The starting design is an 88-residue minibinder that lays two helices and the loop between them against a largely helical face of its target, an HPt domain-containing protein from Halieaceae. Structures and outcomes here all come from computation, and no binding measurement stands behind them.

Target sequence, possibly one domain of the full protein: MILGKFRAEIAGDIAALGELAASGDPEPIRALAHRLKGTCSNAQAMPISNVAKLLQTAMAAGDMSQAPGLINALQLERESLEQYLADKGL

Starting binder: SKKESEKKYAEKFLADSESIISFVEQALINKTFDPAEVKELAERFFSRFLKLFEKAKKNGLDEETLKKFEKIKKKFESVFEKLDKAIQ

Modelled complex:
């Protein structure tokens, strides 16, 4: 996966998680969080992958109350990655 | 202005920090998570928080904003104490 495509995919996935959080159904969020965890782990973006794991765990337990905070944490880790890449000229 | 942009960013980050602290507090109650994994997340955000707080002090942000940073700092310290006990 090339870097630009990876960055676009994780941004899209996190935005989709935000939209899904309004539904009140934890299963679509769990499934997307599981995919995001794998995608980020394979790309060595471990801070994002680790938050996605926590989100997957919370949604597997059906605890929708934790989704907003964890999706916000995903967004913050993505912003941190983007800043790191910008600092490297990418 | 530069100070207005820094204040806007700081206020957003303070609100985001409140969200992370709330997650940690719920995680300590629910026992769904490994507390070490929750602590790792909290540590990453606290590290960024401390850097931003030092920057806000150096750049002379208004006293009201700096008090919000101090309040949030104490909340982070409180949840870390609880996380450390849960890990033992």
């Amino acid at each position: 996966m090339i870097l630009g495509k990876f960055r676009a995919e994780i941004a899209g996935d996190i935005a989709a998680l935000g939209e899904l959080a309004a539904s009140g159904d934890p299963e679509p969020i769990r499934a997307l969080a599981h995919r995001l965890k794998g995608t980020c782990s394979n790309a060595q973006a471990m801070p994002i992958s680790n938050v996605a794991k926590l989100l997957q765990t919370a949604m597997a337990a059906g605890d929708m109350s934790q989704a907003p905070g964890l999706i916000n944490a995903l967004q913050l880790e993505r912003e941190s990655l983007e800043q790191y890449l910008a600092d490297k000229g990418l | 202005s530069k100070k207005e942009s820094e204040k806007k960013y700081a206020e957003k980050f303070l609100a985001d920090s409140e969200s992370i602290i709330s997650f940690v507090e719920q995680a300590l109650i629910n026992k769904t998570f490994d507390p070490a994994e929750v602590k790792e997340l909290a540590e990453r955000f606290f590290s960024r928080f401390l850097k931003l707080f030092e920057k806000a002090k150096k750049n002379g942000l208004d006293e009201e904003t700096l008090k919000k940073f101090e309040k949030i700092k104490k909340k982070f310290e409180s949840v870390f104490e609880k996380l450390d006990k849960a890990i033992q």

On the binder's first helix, Asp16 rests against target Leu76, Ile20 against Ala73, and Phe23 against Gln66 and Leu70. In the binder's loop, Asn30 hydrogen-bonds to target Asp63, while Phe33 covers target Leu54, Thr57, Ala58, Gln66 and Leu70. The second helix adds nonpolar contacts through Leu41 and Phe45, and salt bridges from Glu37 to target Lys53 and from Arg44 and Arg48 to target Glu77. Each candidate makes one swap in the binder and is compared with the parent, the best design up to that point.

Swapping Phe23 to Lys is predicted to be very harmful, and the parent stays. The first-helix ring lies against target Gln66 and Leu70, whereas the lysine candidate cannot be placed on the target with confidence. A flexible, charged chain is probably a poor substitute for an aromatic ring beside a leucine.

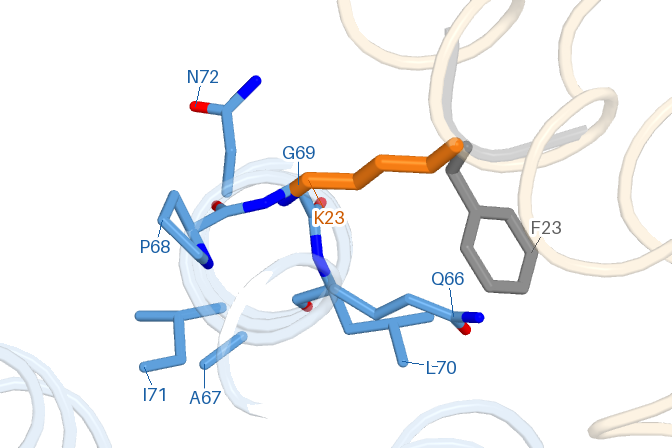
Phe23 to Lys, laid onto the parent's pose near target Gln66 and Leu70, with the old side chain gray, the new one orange and target residues blue. These views use one predicted model apiece and draw its polar contacts as dashes; the discussion ignores those that don't recur across predictions.

With Ile20 changed to Val, predicted affinity decreases, so Ile20 is kept. Both side chains reach target Ala73, and binder Phe13 and Arg48 even pick up contacts with target Leu76. Valine is one carbon smaller and may fill the space less snugly.

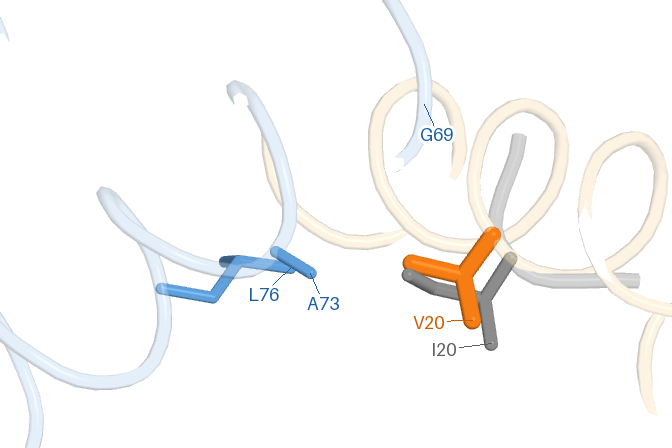
Ile20 to Val, with target Gly69, Ala73 and Leu76.

Ser19 to Thr is predicted to be harmless but brings no gain, and is not adopted. Serine on the first helix only grazes target Gly69 and Asn72, while threonine, with its extra methyl, sits against both. The closer contact appears to count for little.

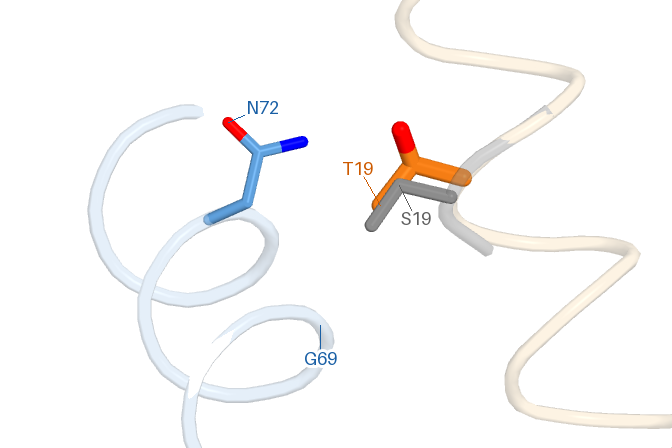
Ser19 to Thr, with target Gly69 and Asn72.

The candidate with Tyr9 changed to Arg is predicted to bind better and becomes the parent. Neither residue, early in the first helix, keeps any contact with the target, so the contacts do not explain the gain. An effect on the binder's own helix or overall charge is possible.

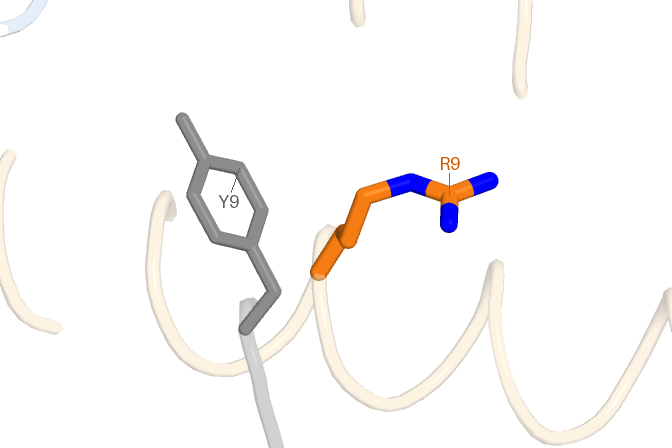
Tyr9 to Arg, with no target residue close enough to draw.

Changing Ala15 to Ser leaves predicted affinity about the same, and the parent stands. This first-helix position has no lasting contact with the target in either form, which fits the indifference to an added hydroxyl.

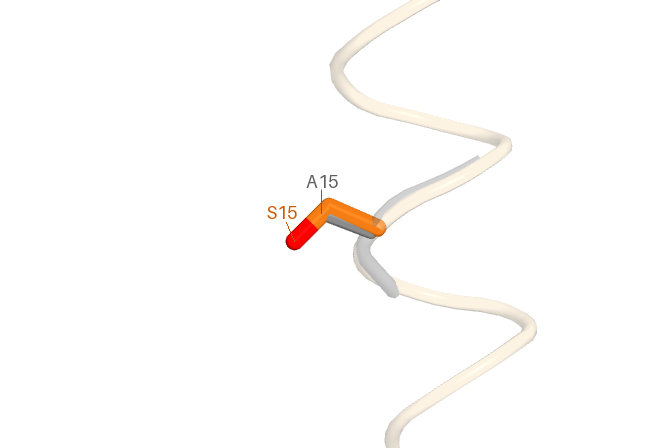
Ala15 to Ser, with no target residue near enough to show.

Asp16 to Ala is predicted to be harmful and is dropped. The aspartate leans on target Leu76, though it also sits near the like charge of target Glu79. Alanine removes that charge but only brushes target Asn72 and Leu76, and binder Ile20 loses Leu76 as well. New contacts elsewhere, including binder Phe23 and Leu41 with target Leu54, apparently do not compensate.

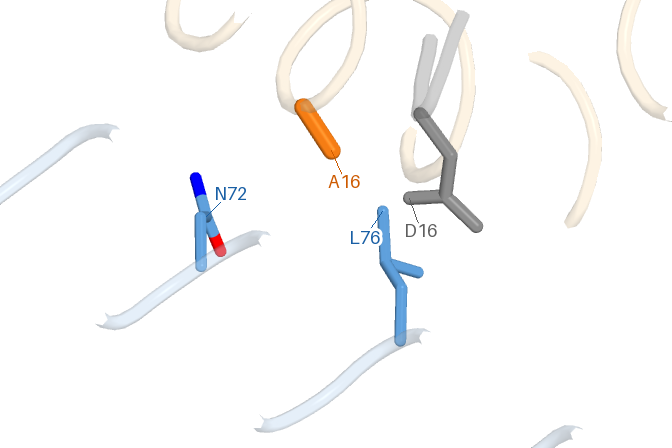
Asp16 to Ala, with target Asn72 and Leu76.

For Arg48 to Lys, the predicted effect is neutral, and arginine remains. On the second helix, it forms a salt bridge with target Glu77 and a hydrogen bond with target Ser80. Lysine keeps only the hydrogen bond, suggesting that this salt bridge is dispensable.

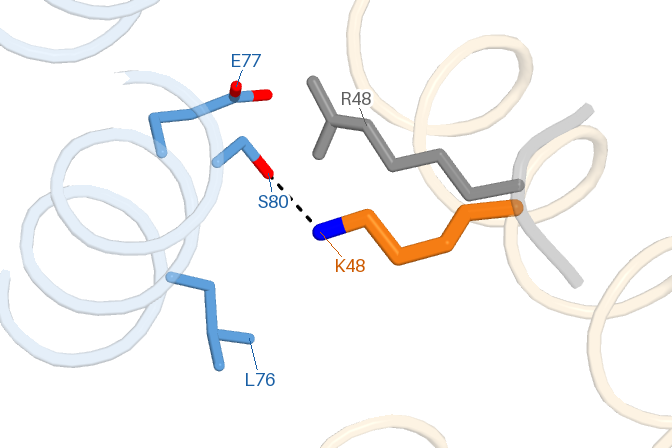
Arg48 to Lys, with target Leu76, Glu77 and Ser80.

When Asp16 becomes Ser, the candidate is predicted to bind worse and is set aside. Serine still touches target Leu76 and adds hydrogen bonding to target Asn72, but binder Ser19 loses its own bond to Asn72 and binder Ile20 loses Leu76. As with alanine, a shorter, uncharged residue may unsettle the neighboring contacts.

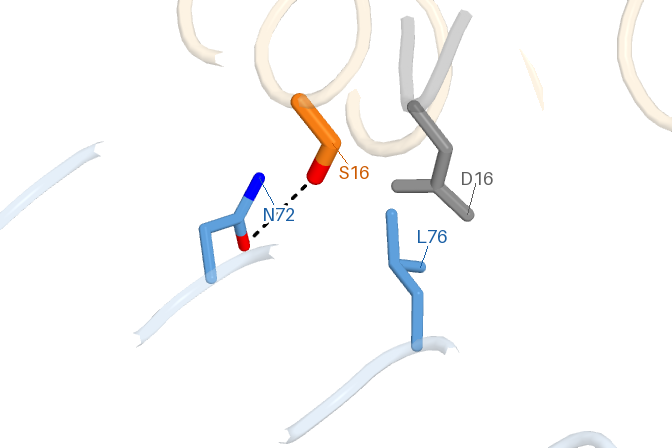
Asp16 to Ser, with target Asn72 and Leu76.

Thr32 to Lys lowers predicted affinity, leaving the parent in place. The loop threonine nestles against target Thr57, while lysine merely skims target Thr57 and Ala61. Some contacts form elsewhere, but others go, including the hydrogen bond from binder Asn30 to target Asp63. The compact, branched residue may seat the loop better.

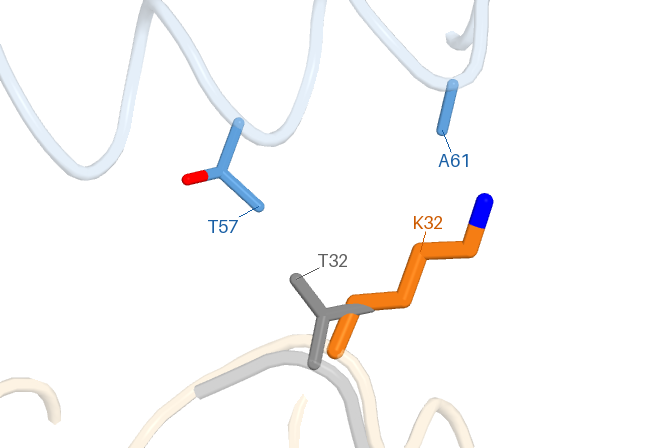
Thr32 to Lys near target Thr57 and Ala61, with the old binder laid onto the new pose.

Replacing Glu37 with Val is predicted to be strongly harmful, so glutamate stays. Its salt bridge from the second helix to target Lys53 gives way to a faint contact with target Leu54, and binder Phe33 loses target Ala58 and Gln66. The charge pair probably helps hold this end of the interface, and valine is also less suited to a helix.

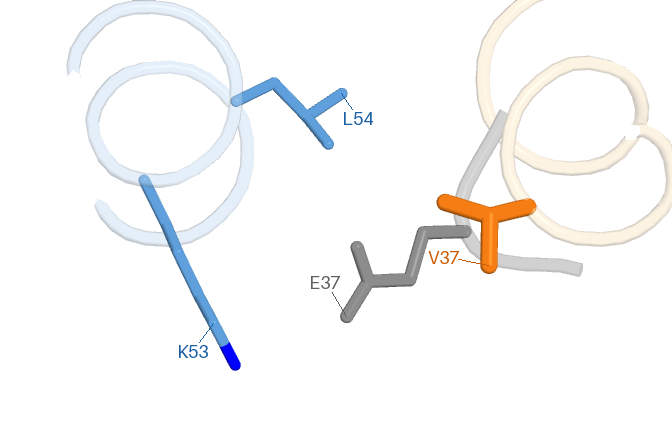
Glu37 to Val, with target Lys53 and Leu54.

The Ile20 to Phe candidate is predicted to bind far worse and goes no further. Isoleucine meets target Ala73 and Leu76 in this parent, but the ring meets only Ala73. Contacts shift across both helices, with binder Asp16 losing target Leu76 and binder Phe45 losing target Glu77. Taken with the valine result, this suggests a space closely matched to isoleucine.

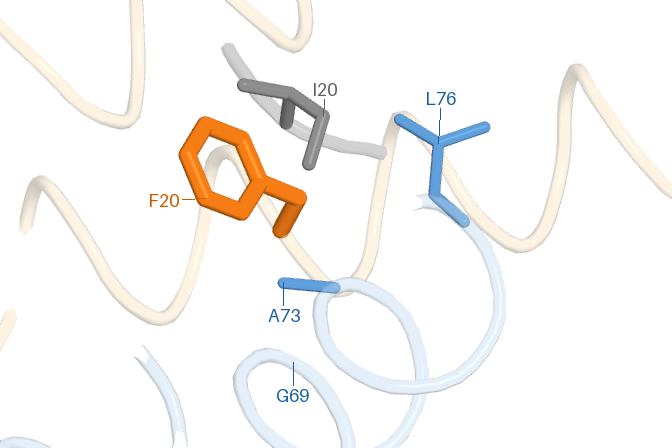
Ile20 to Phe, with target Gly69, Ala73 and Leu76.

Phe13 to His is predicted to be helpful, and this candidate, which also carries Arg9, is the new parent. Neither ring holds a consistent contact with the target. A more polar residue may suit this part of the first helix, but the interface offers no direct explanation.

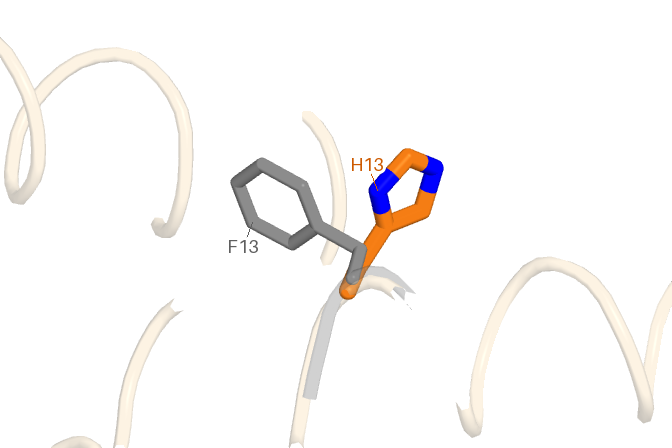
Phe13 to His, with no target residue within drawing range.

Predicted affinity decreases when Ala27 is swapped to Gln, and alanine is retained. Alanine in the first helix scarcely reaches target Gln66, while glutamine hydrogen-bonds to it, as binder Thr32 now does too. However, binder Phe33 gains target Thr57 but loses Ala58 and Gln66, so the new bonds may come at the expense of that ring's fit.

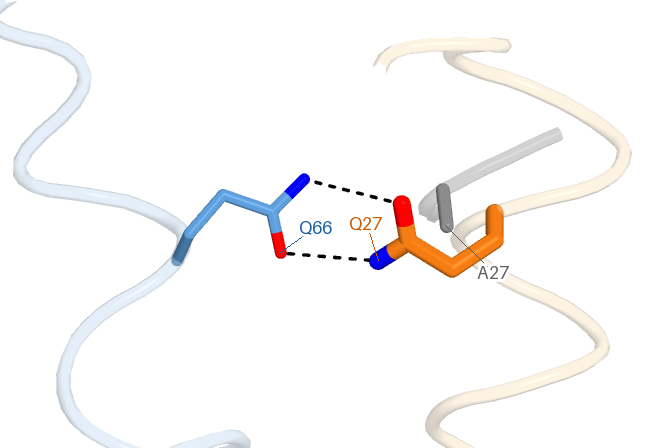
Ala27 to Gln, with target Gln66.

Arg44 to Tyr is predicted to be severely harmful, and the parent is unchanged. The second-helix arginine lies along target Pro47 and pairs with target Glu77. With tyrosine, no reliable bound arrangement emerges. The bulky, rigid ring may not fit here, or may leave Glu77 without a suitable partner.

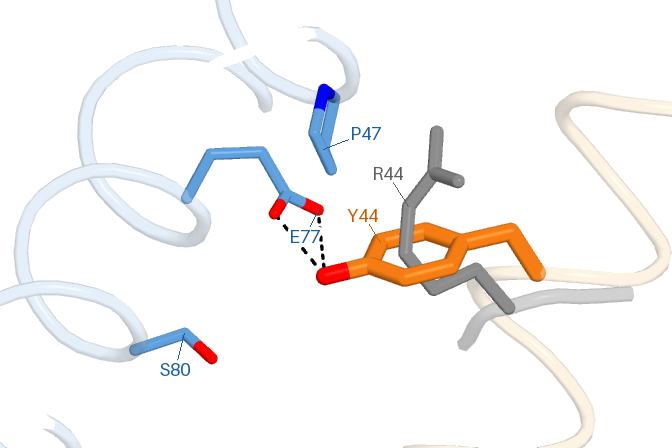
Arg44 to Tyr, with target Pro47, Glu77 and Ser80.

Asp16 to Ser, now in the parent carrying His13, is predicted to bind worse and is again discarded. Serine keeps the contact with target Leu76 and removes the like charge near target Glu79, with no other contact changes. The contacts do not account for this loss, and the rearrangements seen earlier cannot be the whole explanation.

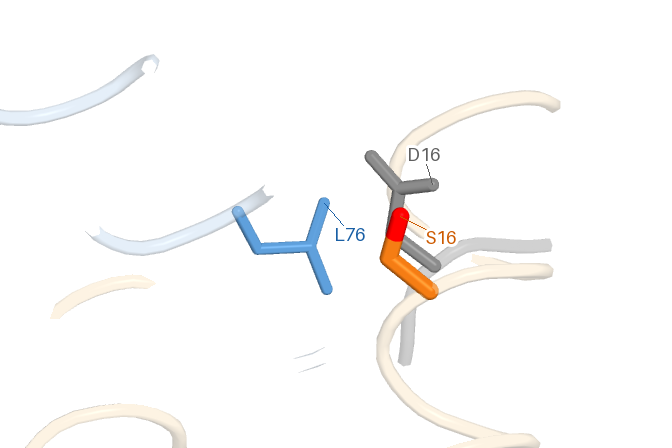
Asp16 to Ser, with target Leu76.

With Phe45 swapped to Met, predicted affinity increases, and the swap is carried forward. Both second-helix residues lie against target Leu76 and Glu77. With methionine, binder Leu41 gains target Leu54 and Ala73, binder Phe33 gains target Thr57, and binder Asp16 is no longer close to target Glu79, although binder Arg48 loses its bridge to Glu77. The slimmer, flexible chain may let the surfaces settle together.

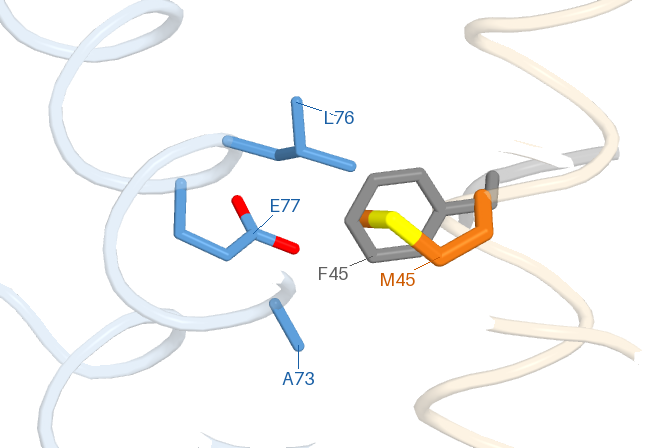
Phe45 to Met, with target Ala73, Leu76 and Glu77.

Arg44 to Ser is predicted to be harmless, with no advantage, so the parent keeps arginine. Serine gives up target Pro47 and trades the salt bridge with target Glu77 for a hydrogen bond, while binder Glu40 gains a hydrogen bond to target Asn50. Positive charge thus seems optional here, at least alongside Met45, which makes shape the likelier problem with tyrosine.

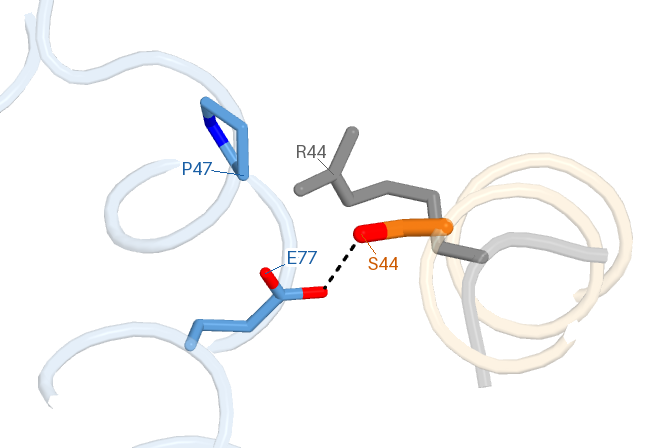
Arg44 to Ser, with target Pro47 and Glu77.

The best design overall combines Tyr9 to Arg, Phe13 to His and Phe45 to Met. It is predicted to bind far better than the start, with a confidently modelled interface in which binder Lys12 and Arg48 both form salt bridges to target Glu79.

Final binder: SKKESEKKRAEKHLADSESIISFVEQALINKTFDPAEVKELAERMFSRFLKLFEKAKKNGLDEETLKKFEKIKKKFESVFEKLDKAIQ

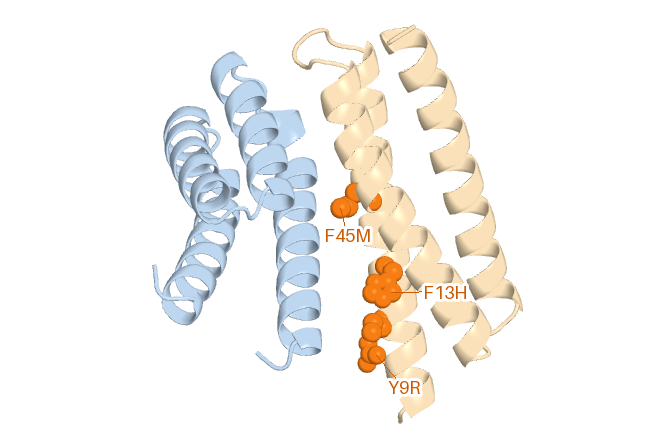
The final complex, with the target pale blue, the binder pale orange and the side chains that differ from the start as orange spheres.

The predictions favor a binder that covers the target's nonpolar strip of Leu54, Leu70, Ala73 and Leu76 with well-fitted side chains. On the binder, that means an aromatic ring at 23, isoleucine rather than valine or phenylalanine at 20, and flexible methionine at 45. Phe33 and Leu41 also carry this surface, though neither is varied. Around it, the predictions favor Glu37 opposite target Lys53, aspartate over alanine or serine at 16, compact Thr32 in the loop, small Ala27, and arginine or serine at 44 facing target Glu77. Away from direct contact, Arg9 and His13 are preferred for reasons that remain unclear, while binder positions 15, 19 and 48 tolerate the conservative swaps tried.

The largest predicted penalties come from putting lysine at 23, an aromatic ring at 20 or 44, or valine in place of the acid at 37, so these are the changes to avoid. An added hydrogen bond is no assurance of better predicted binding when nearby packing is lost.